The target was a lysophospholipid acyltransferase family protein from Bdellovibrionales.

Target sequence: MLNTLAPYLLFAIYRLLYWTWRIRIVECNEVKRRLASGEGFVLAHWHGDELGVLHLLKRYHVATIISSSKDGDIMNKACQLLGAETARGSSTRGGTSALKGLLRLVKEGRRPSLAVDGPKGPIHKVKPGVLQVSRLSGLPIFPISFYSSSSFIFKKSWNQAQLPLPFSRLTVYVGEGMEPVNKSDDGHSEELCRELENRLNKTRNKAKQIAQGDKIE

Starting binder sequence: MTMIESLYEFLMNYEGLTDHQKKQLKNVYDDLVEESSEDESGIEKLWKAILLFIYYYFYNFIQ

Modelled complex:
Amino acid sequence: MLNTLAPYLLFAIYRLLYWTWRIRIVECNEVKRRLASGEGFVLAHWHGDELGVLHLLKRYHVATIISSSKDGDIMNKACQLLGAETARGSSTRGGTSALKGLLRLVKEGRRPSLAVDGPKGPIHKVKPGVLQVSRLSGLPIFPISFYSSSSFIFKKSWNQAQLPLPFSRLTVYVGEGMEPVNKSDDGHSEELCRELENRLNKTRNKAKQIAQGDKIE
Amino acid sequence: MTMIESLYEFLMNYEGLTDHQKKQLKNVYDDLVEESSEDESGIEKLWKAILLFIYYYFYNFIQ
């Protein structure tokens, strides 16, 4: 009974929060072009930013990875209700099955999205799984972040998870992307991971700048 | 037993959590109760239980 009802409760809670948010979405030109043409891309976000970008699952036609645990079954259904397709497993443990499932969904037209420092952190350190997705799909990686006018921060969690408060103004930014990872690359490059870290930091800063410009205006 | 305390105990005894997940849930719970005050309204107490519930599902199982 709980497993049947819990996904709908989670969906309802999130939809209610979403309904109260005043959302602005700003995208770099290449993302706009790819949305218009139907072309794919990979989305990358920090694990702690999940709730502020989760409302975009339908907009970007997202596929993501959900834990294979029993509570993962609950979140799997909730994410599907929110508009995503899902692959089950871990994005960081030699999770060949989860990666294969995700790539299958990409071939079906979904856009992969990964919490790139998850599931265990450390915070803001990019794991190479997203590079493998890009390498094997041939798709570029775009960082996504947001700025919220008011948030609750789970300060003692590893990911410093941020929940935008009800009725807050939420500015989402999808920033300049990285070229697809070359197939000749081993897909574990620390340099490329650091580049994505820098782009995610830039994207977060830009979201704040856009939001602050809106306050002036 | 308070509402948030009861929810915490239920979630901690729920099957499937790793040691890492249990530690994170404990950290979040301790933070939420540390911020509690004697004069919190019933709505504020409910909100903290909702925060714990949101944290548990949205941050333990999405990769």

All structures and mutation effects described here were inferred from computational predictions, not measured.

The first variant carried Y59M, in the binder's third helix. Tyr59 lay against target His47, Gly48, Glu50, Leu51 and Ala161 and hydrogen-bonded to the backbone of Gln162. The variant ranked higher than the start and became the working design. Met59 gave up Gly48 and Gln162, kept the other contacts, and bonded to His47 through its own backbone. Elsewhere, binder Tyr55 gained a hydrogen bond to target Ser157, while binder Asn27 and Glu34 lost their polar links to target Lys156. A slimmer, flexible side chain probably fitted this pocket more easily than the ring.

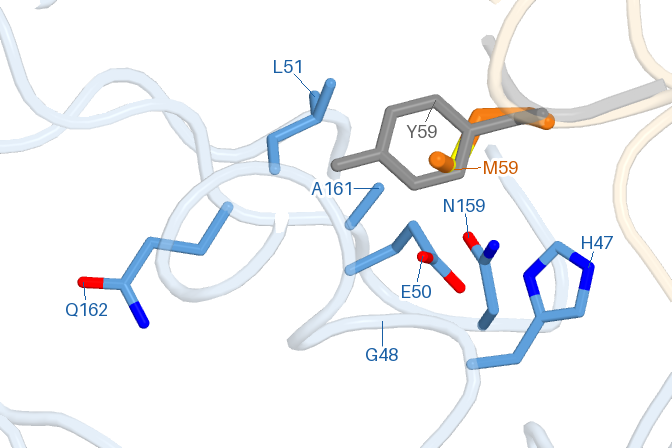
Y59M among target His47, Glu50, Leu51 and Ala161, with the old side chain in gray, the new one in orange and target residues in blue. Each close-up shows one of several predicted models, with close polar atoms joined by dashes; a bond that most other predictions lack is treated as absent in the text.

F61V altered the binder's C-terminal tail, where Phe61 touched target Ser67, Asp71, Gly72 and Met75 and paired its backbone with that of Ser67. The predicted effect was neutral, and phenylalanine stayed. Val61 reached only Asp71 and Met75, but a new hydrogen bond from the backbone of binder Ile62 to target His47 may have offset the loss.

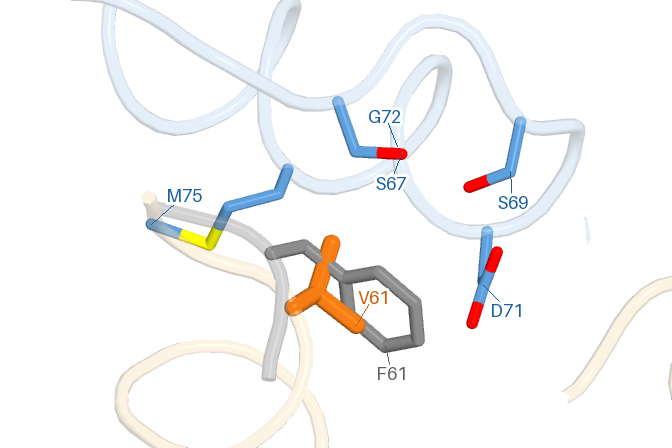
F61V beside target Ser67, Asp71, Gly72 and Met75.

In the binder's second helix, D31Q replaced an aspartate that simply rested against target Lys156. This mutation was predicted to boost binding and was carried forward. Gln31 hydrogen-bonded to the target backbone at Ile153, Lys155 and Lys156 and lay against Phe154, while binder Asn27 and Glu34 recovered their links to Lys156. Glutamine is longer than aspartate and can donate hydrogen bonds as well as accept them, which likely suited this exposed stretch of main chain.

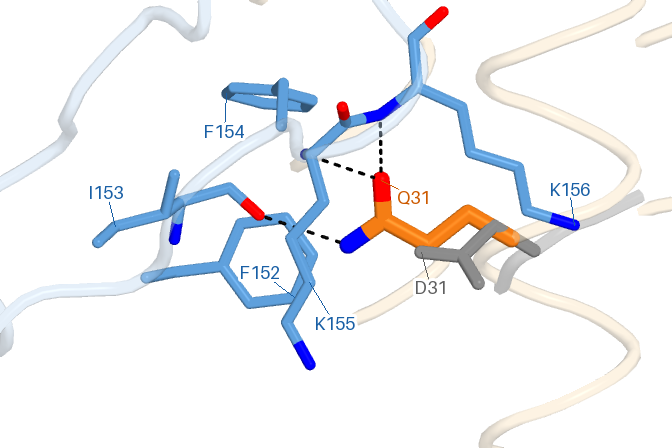
D31Q alongside the target segment from Phe152 to Lys156.

Y14R fell in the loop after the binder's first helix, where the tyrosine hydrogen-bonded to target Asn3 and touched Asp71. The result was a predicted gain, so the mutation joined Y59M and D31Q in the working design. Arg14 let go of Asn3 and formed a salt bridge with Asp71. Pairing a positive charge with that carboxylate was the likeliest source of the advantage.

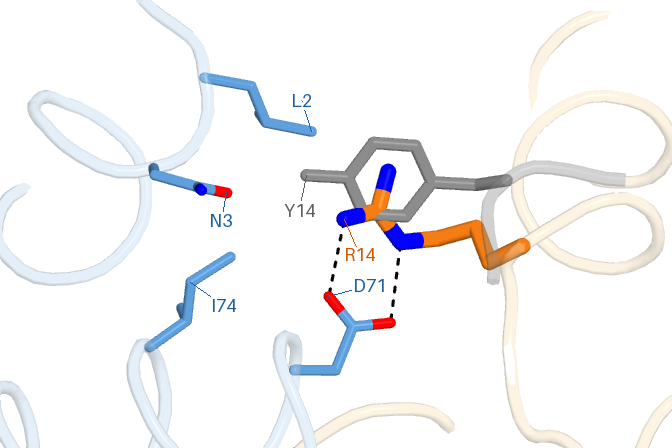
Y14R near target Leu2, Asn3, Asp71 and Ile74.

K45I changed a lysine in the binder's third helix that had no consistent contact with the target. The variant ranked level with the working design and was set aside. Ile45 found no lasting partner either, so the position seemed to lie outside the interface.

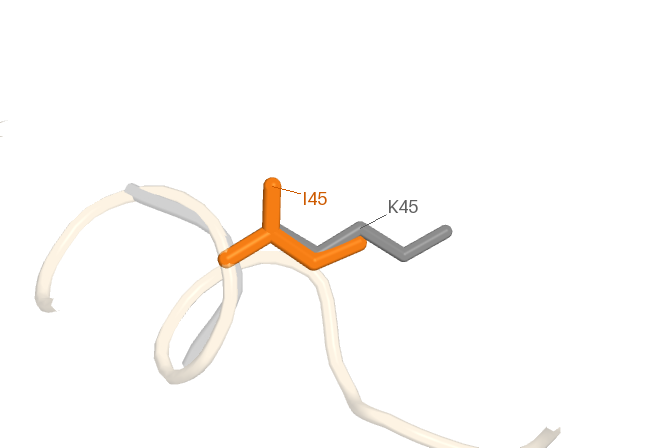
K45I, with no target residue near enough to be drawn.

Farther along that helix, F58Y added a hydroxyl to a ring nestled among target Tyr14, Leu51, Leu54 and Met75. It was computed to be neutral and was not kept. Tyr58 hydrogen-bonded to the backbone of target Leu10 and held on to Leu51, Leu54 and Met75, but lost target Tyr14. The new bond perhaps only repaid the cost of putting a polar group in greasy surroundings.

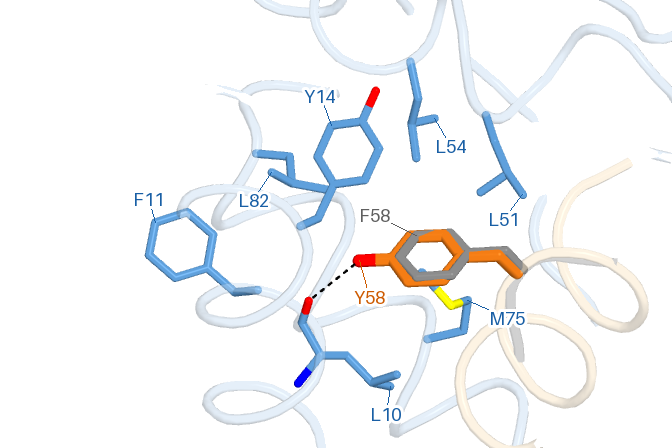
F58Y among target Leu10, Tyr14, Leu51, Leu54 and Met75.

Q63M changed the binder's C-terminal residue, which leaned on target Ile65 and made main-chain hydrogen bonds with Ile65 and Ala115. The ranking hardly moved, and glutamine remained. Met63 preserved those bonds and also touched target Ser67 and Ser90, suggesting that the backbone mattered more here than added side-chain contact.

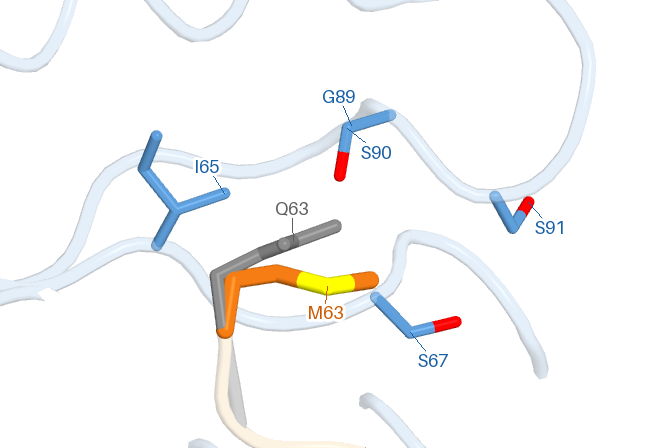
Q63M next to target Ile65, Ser67 and Ser90.

F61Y returned to the binder phenylalanine lying over target Ser67, Asp71, Gly72 and Met75. It was expected neither to help nor to hurt, leaving the working design as it was. Tyr61 no longer pressed against Ser67 but kept the backbone bond to it and the other contacts. Its hydroxyl apparently found nothing useful to do.

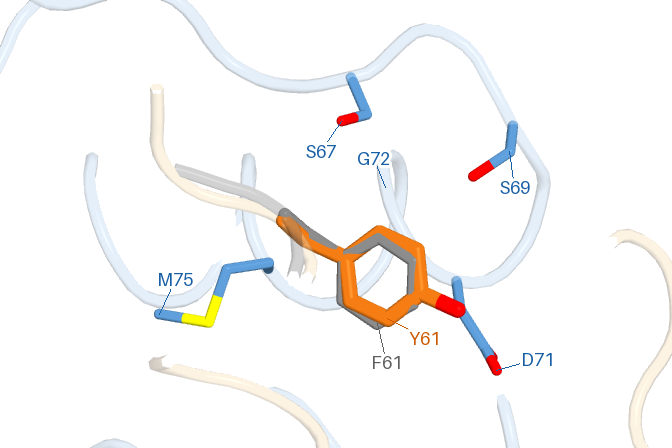
F61Y with target Ser67, Asp71, Gly72 and Met75.

H20E put an acid in the binder's second helix, where His20 touched target Lys120 and Trp158. The variant ranked about the same and was not adopted. Glu20 stayed against Lys120 without forming a salt bridge and lost Trp158, and binder Tyr55 lost its bond to target Ser157. The contacts did not explain why these losses went unpenalized.

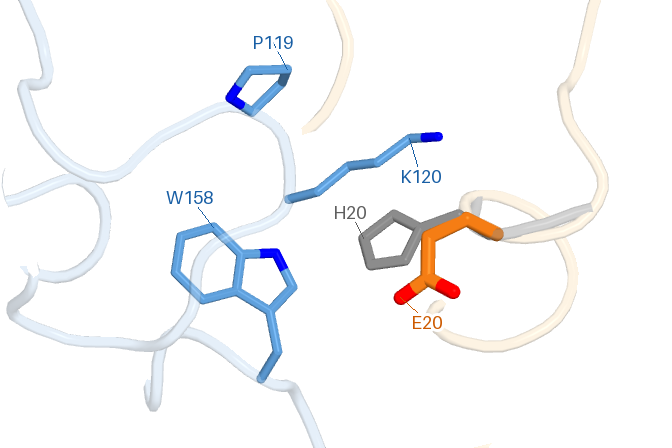
H20E near target Pro119, Lys120 and Trp158.

On the same helix, N27E replaced an asparagine that touched target Lys156 and hydrogen-bonded to its backbone. There was no predicted gain or loss, so asparagine stayed. Glu27 kept the contact but not the bond, for which a new hydrogen bond between binder Gln24 and target Ser157 may have compensated.

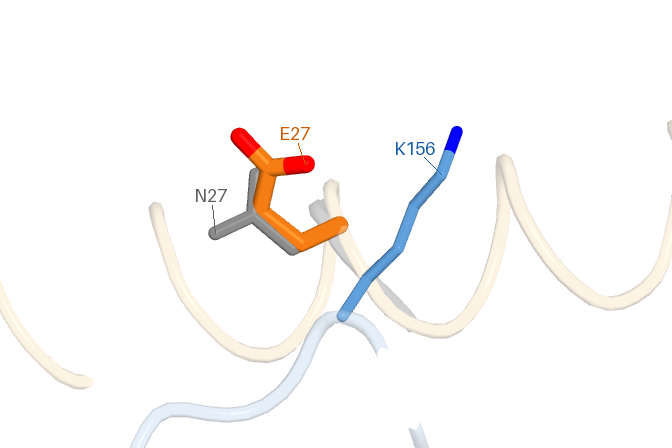
N27E beside target Lys156.

Q24D, a turn away, shortened a binder side chain that lay against target Trp158 and bonded to its backbone. Predicted binding was essentially unchanged, and the mutation was dropped. Asp24 retained both interactions and also touched Ser157. Nearby hydrogen bonds shifted in what looked like an even trade: binder His20 gained one to the backbone of target Lys120, binder Asn27 lost its bond to Lys156, and binder Tyr55 switched from target Ser157 to Asn159.

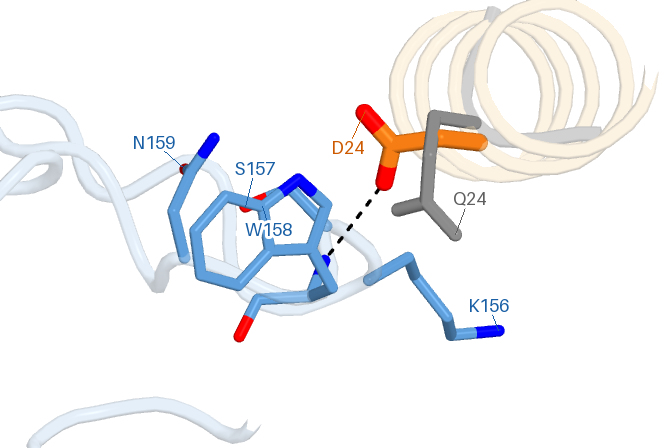
Q24D by the target loop from Lys156 to Asn159.

E35D trimmed a glutamate in the binder's second helix that only grazed target Phe152 and Lys155. The computed effect was negligible, and glutamate was retained. Asp35 made no persistent contact, and presumably there had been little to lose.

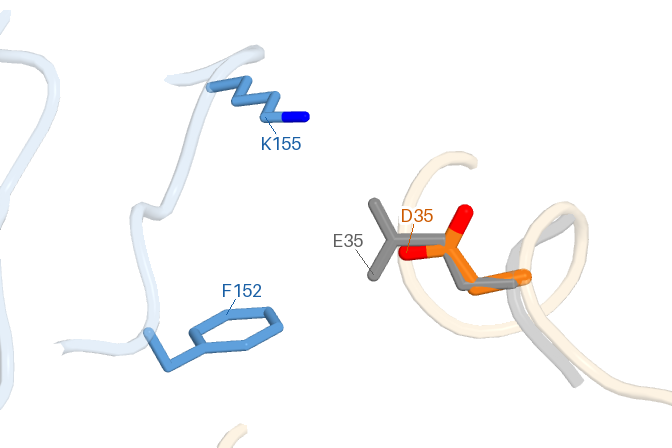
E35D with target Phe152 and Lys155.

Back in the binder's tail, I62V shortened a side chain that met target Ile66, Met75 and Cys79. The variant ranked alongside the working design and did not replace it. Val62 lost Cys79, picked up Glu50 and kept Ile66 and Met75, so either branched side chain seemed adequate for this patch.

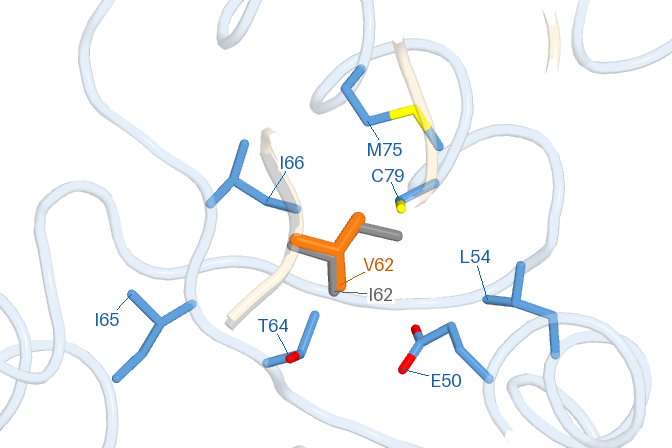
I62V among target Glu50, Ile66, Met75 and Cys79.

R14K exchanged the binder's loop arginine, salt-bridged to target Asp71, for another basic residue. The swap was predicted to make little difference, and arginine stayed. Lys14 made the same salt bridge, supporting the idea that positive charge counted for more than arginine's particular shape.

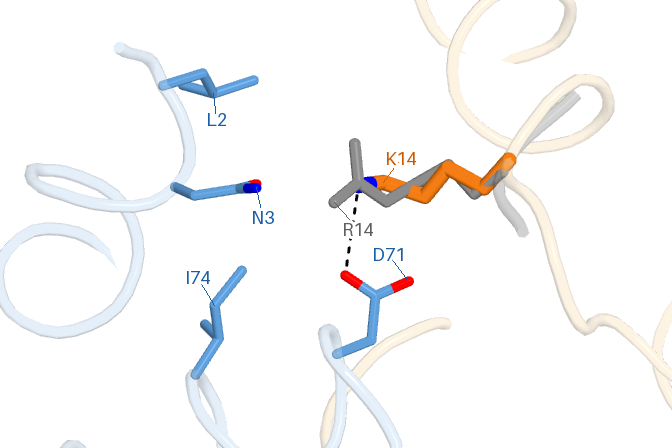
R14K near target Leu2, Asn3, Asp71 and Ile74.

Q63V placed a branched residue at the binder's C-terminus, where Gln63 touched target Ile65 and paired with the backbones of Ile65 and Ala115. It ranked about even with the working design and was not taken up. Val63 lost the Ala115 bond but kept both interactions with Ile65. Glutamine, methionine and valine all shared that hold on Ile65, which may be why they were interchangeable.

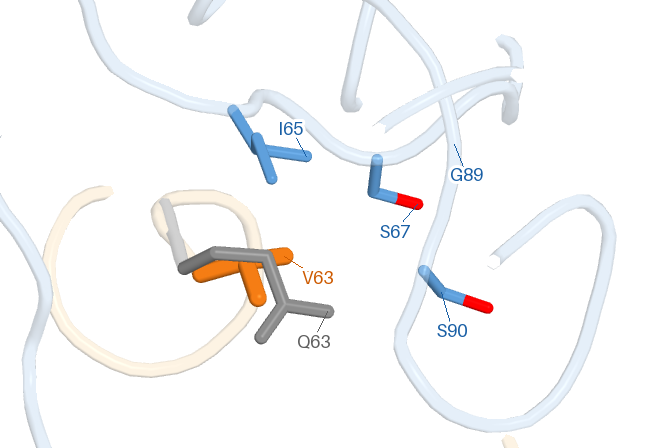
Q63V beside target Ile65, Ser67 and Ser90.

The best design overall combined Y59M, D31Q and Y14R. It ranked far higher than the start, and its interface was predicted with confidence.

Final binder sequence: MTMIESLYEFLMNREGLTDHQKKQLKNVYDQLVEESSEDESGIEKLWKAILLFIYYYFMNFIQ

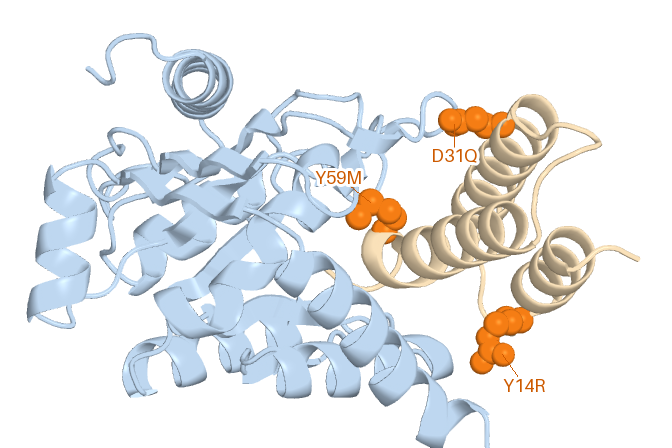
The whole final complex, with the target in pale blue, the binder in pale orange and the side chains changed by Y14R, D31Q and Y59M as orange spheres.

Taken together, the predictions favored a hydrophobic helix flanked by well-matched polar contacts. In the modelled complex, binder Trp47, Leu51, Phe53, Ile54 and Phe58 covered a greasy target surface that included Ile13, Leu17, Leu51, Met75, Phe152 and Phe154, while binder Tyr55 bonded to target Ser157, and binder Tyr56 and Tyr57 to target Asp71. Of these binder residues only Phe58 was varied, so the case for the others rested on structure alone. The clearest preferences were for flexible methionine at binder position 59 against target His47 and Leu51, a long neutral amide at 31 to engage the target backbone from Ile153 to Lys156, and a positive charge at 14 facing target Asp71.

The choices to avoid, by the same predictions, were tyrosine at binder positions 59 and 14 and aspartate at 31. The tail accepted aromatic residues or valine at 61, either isoleucine or valine at 62, and varied side chains at 63, all of which kept the backbone pairing with target Ile65. No predicted benefit came from adding hydroxyls at 58 or 61, introducing acids at 20, 24 or 27, or making the substitutions tried at the outlying positions 35 and 45.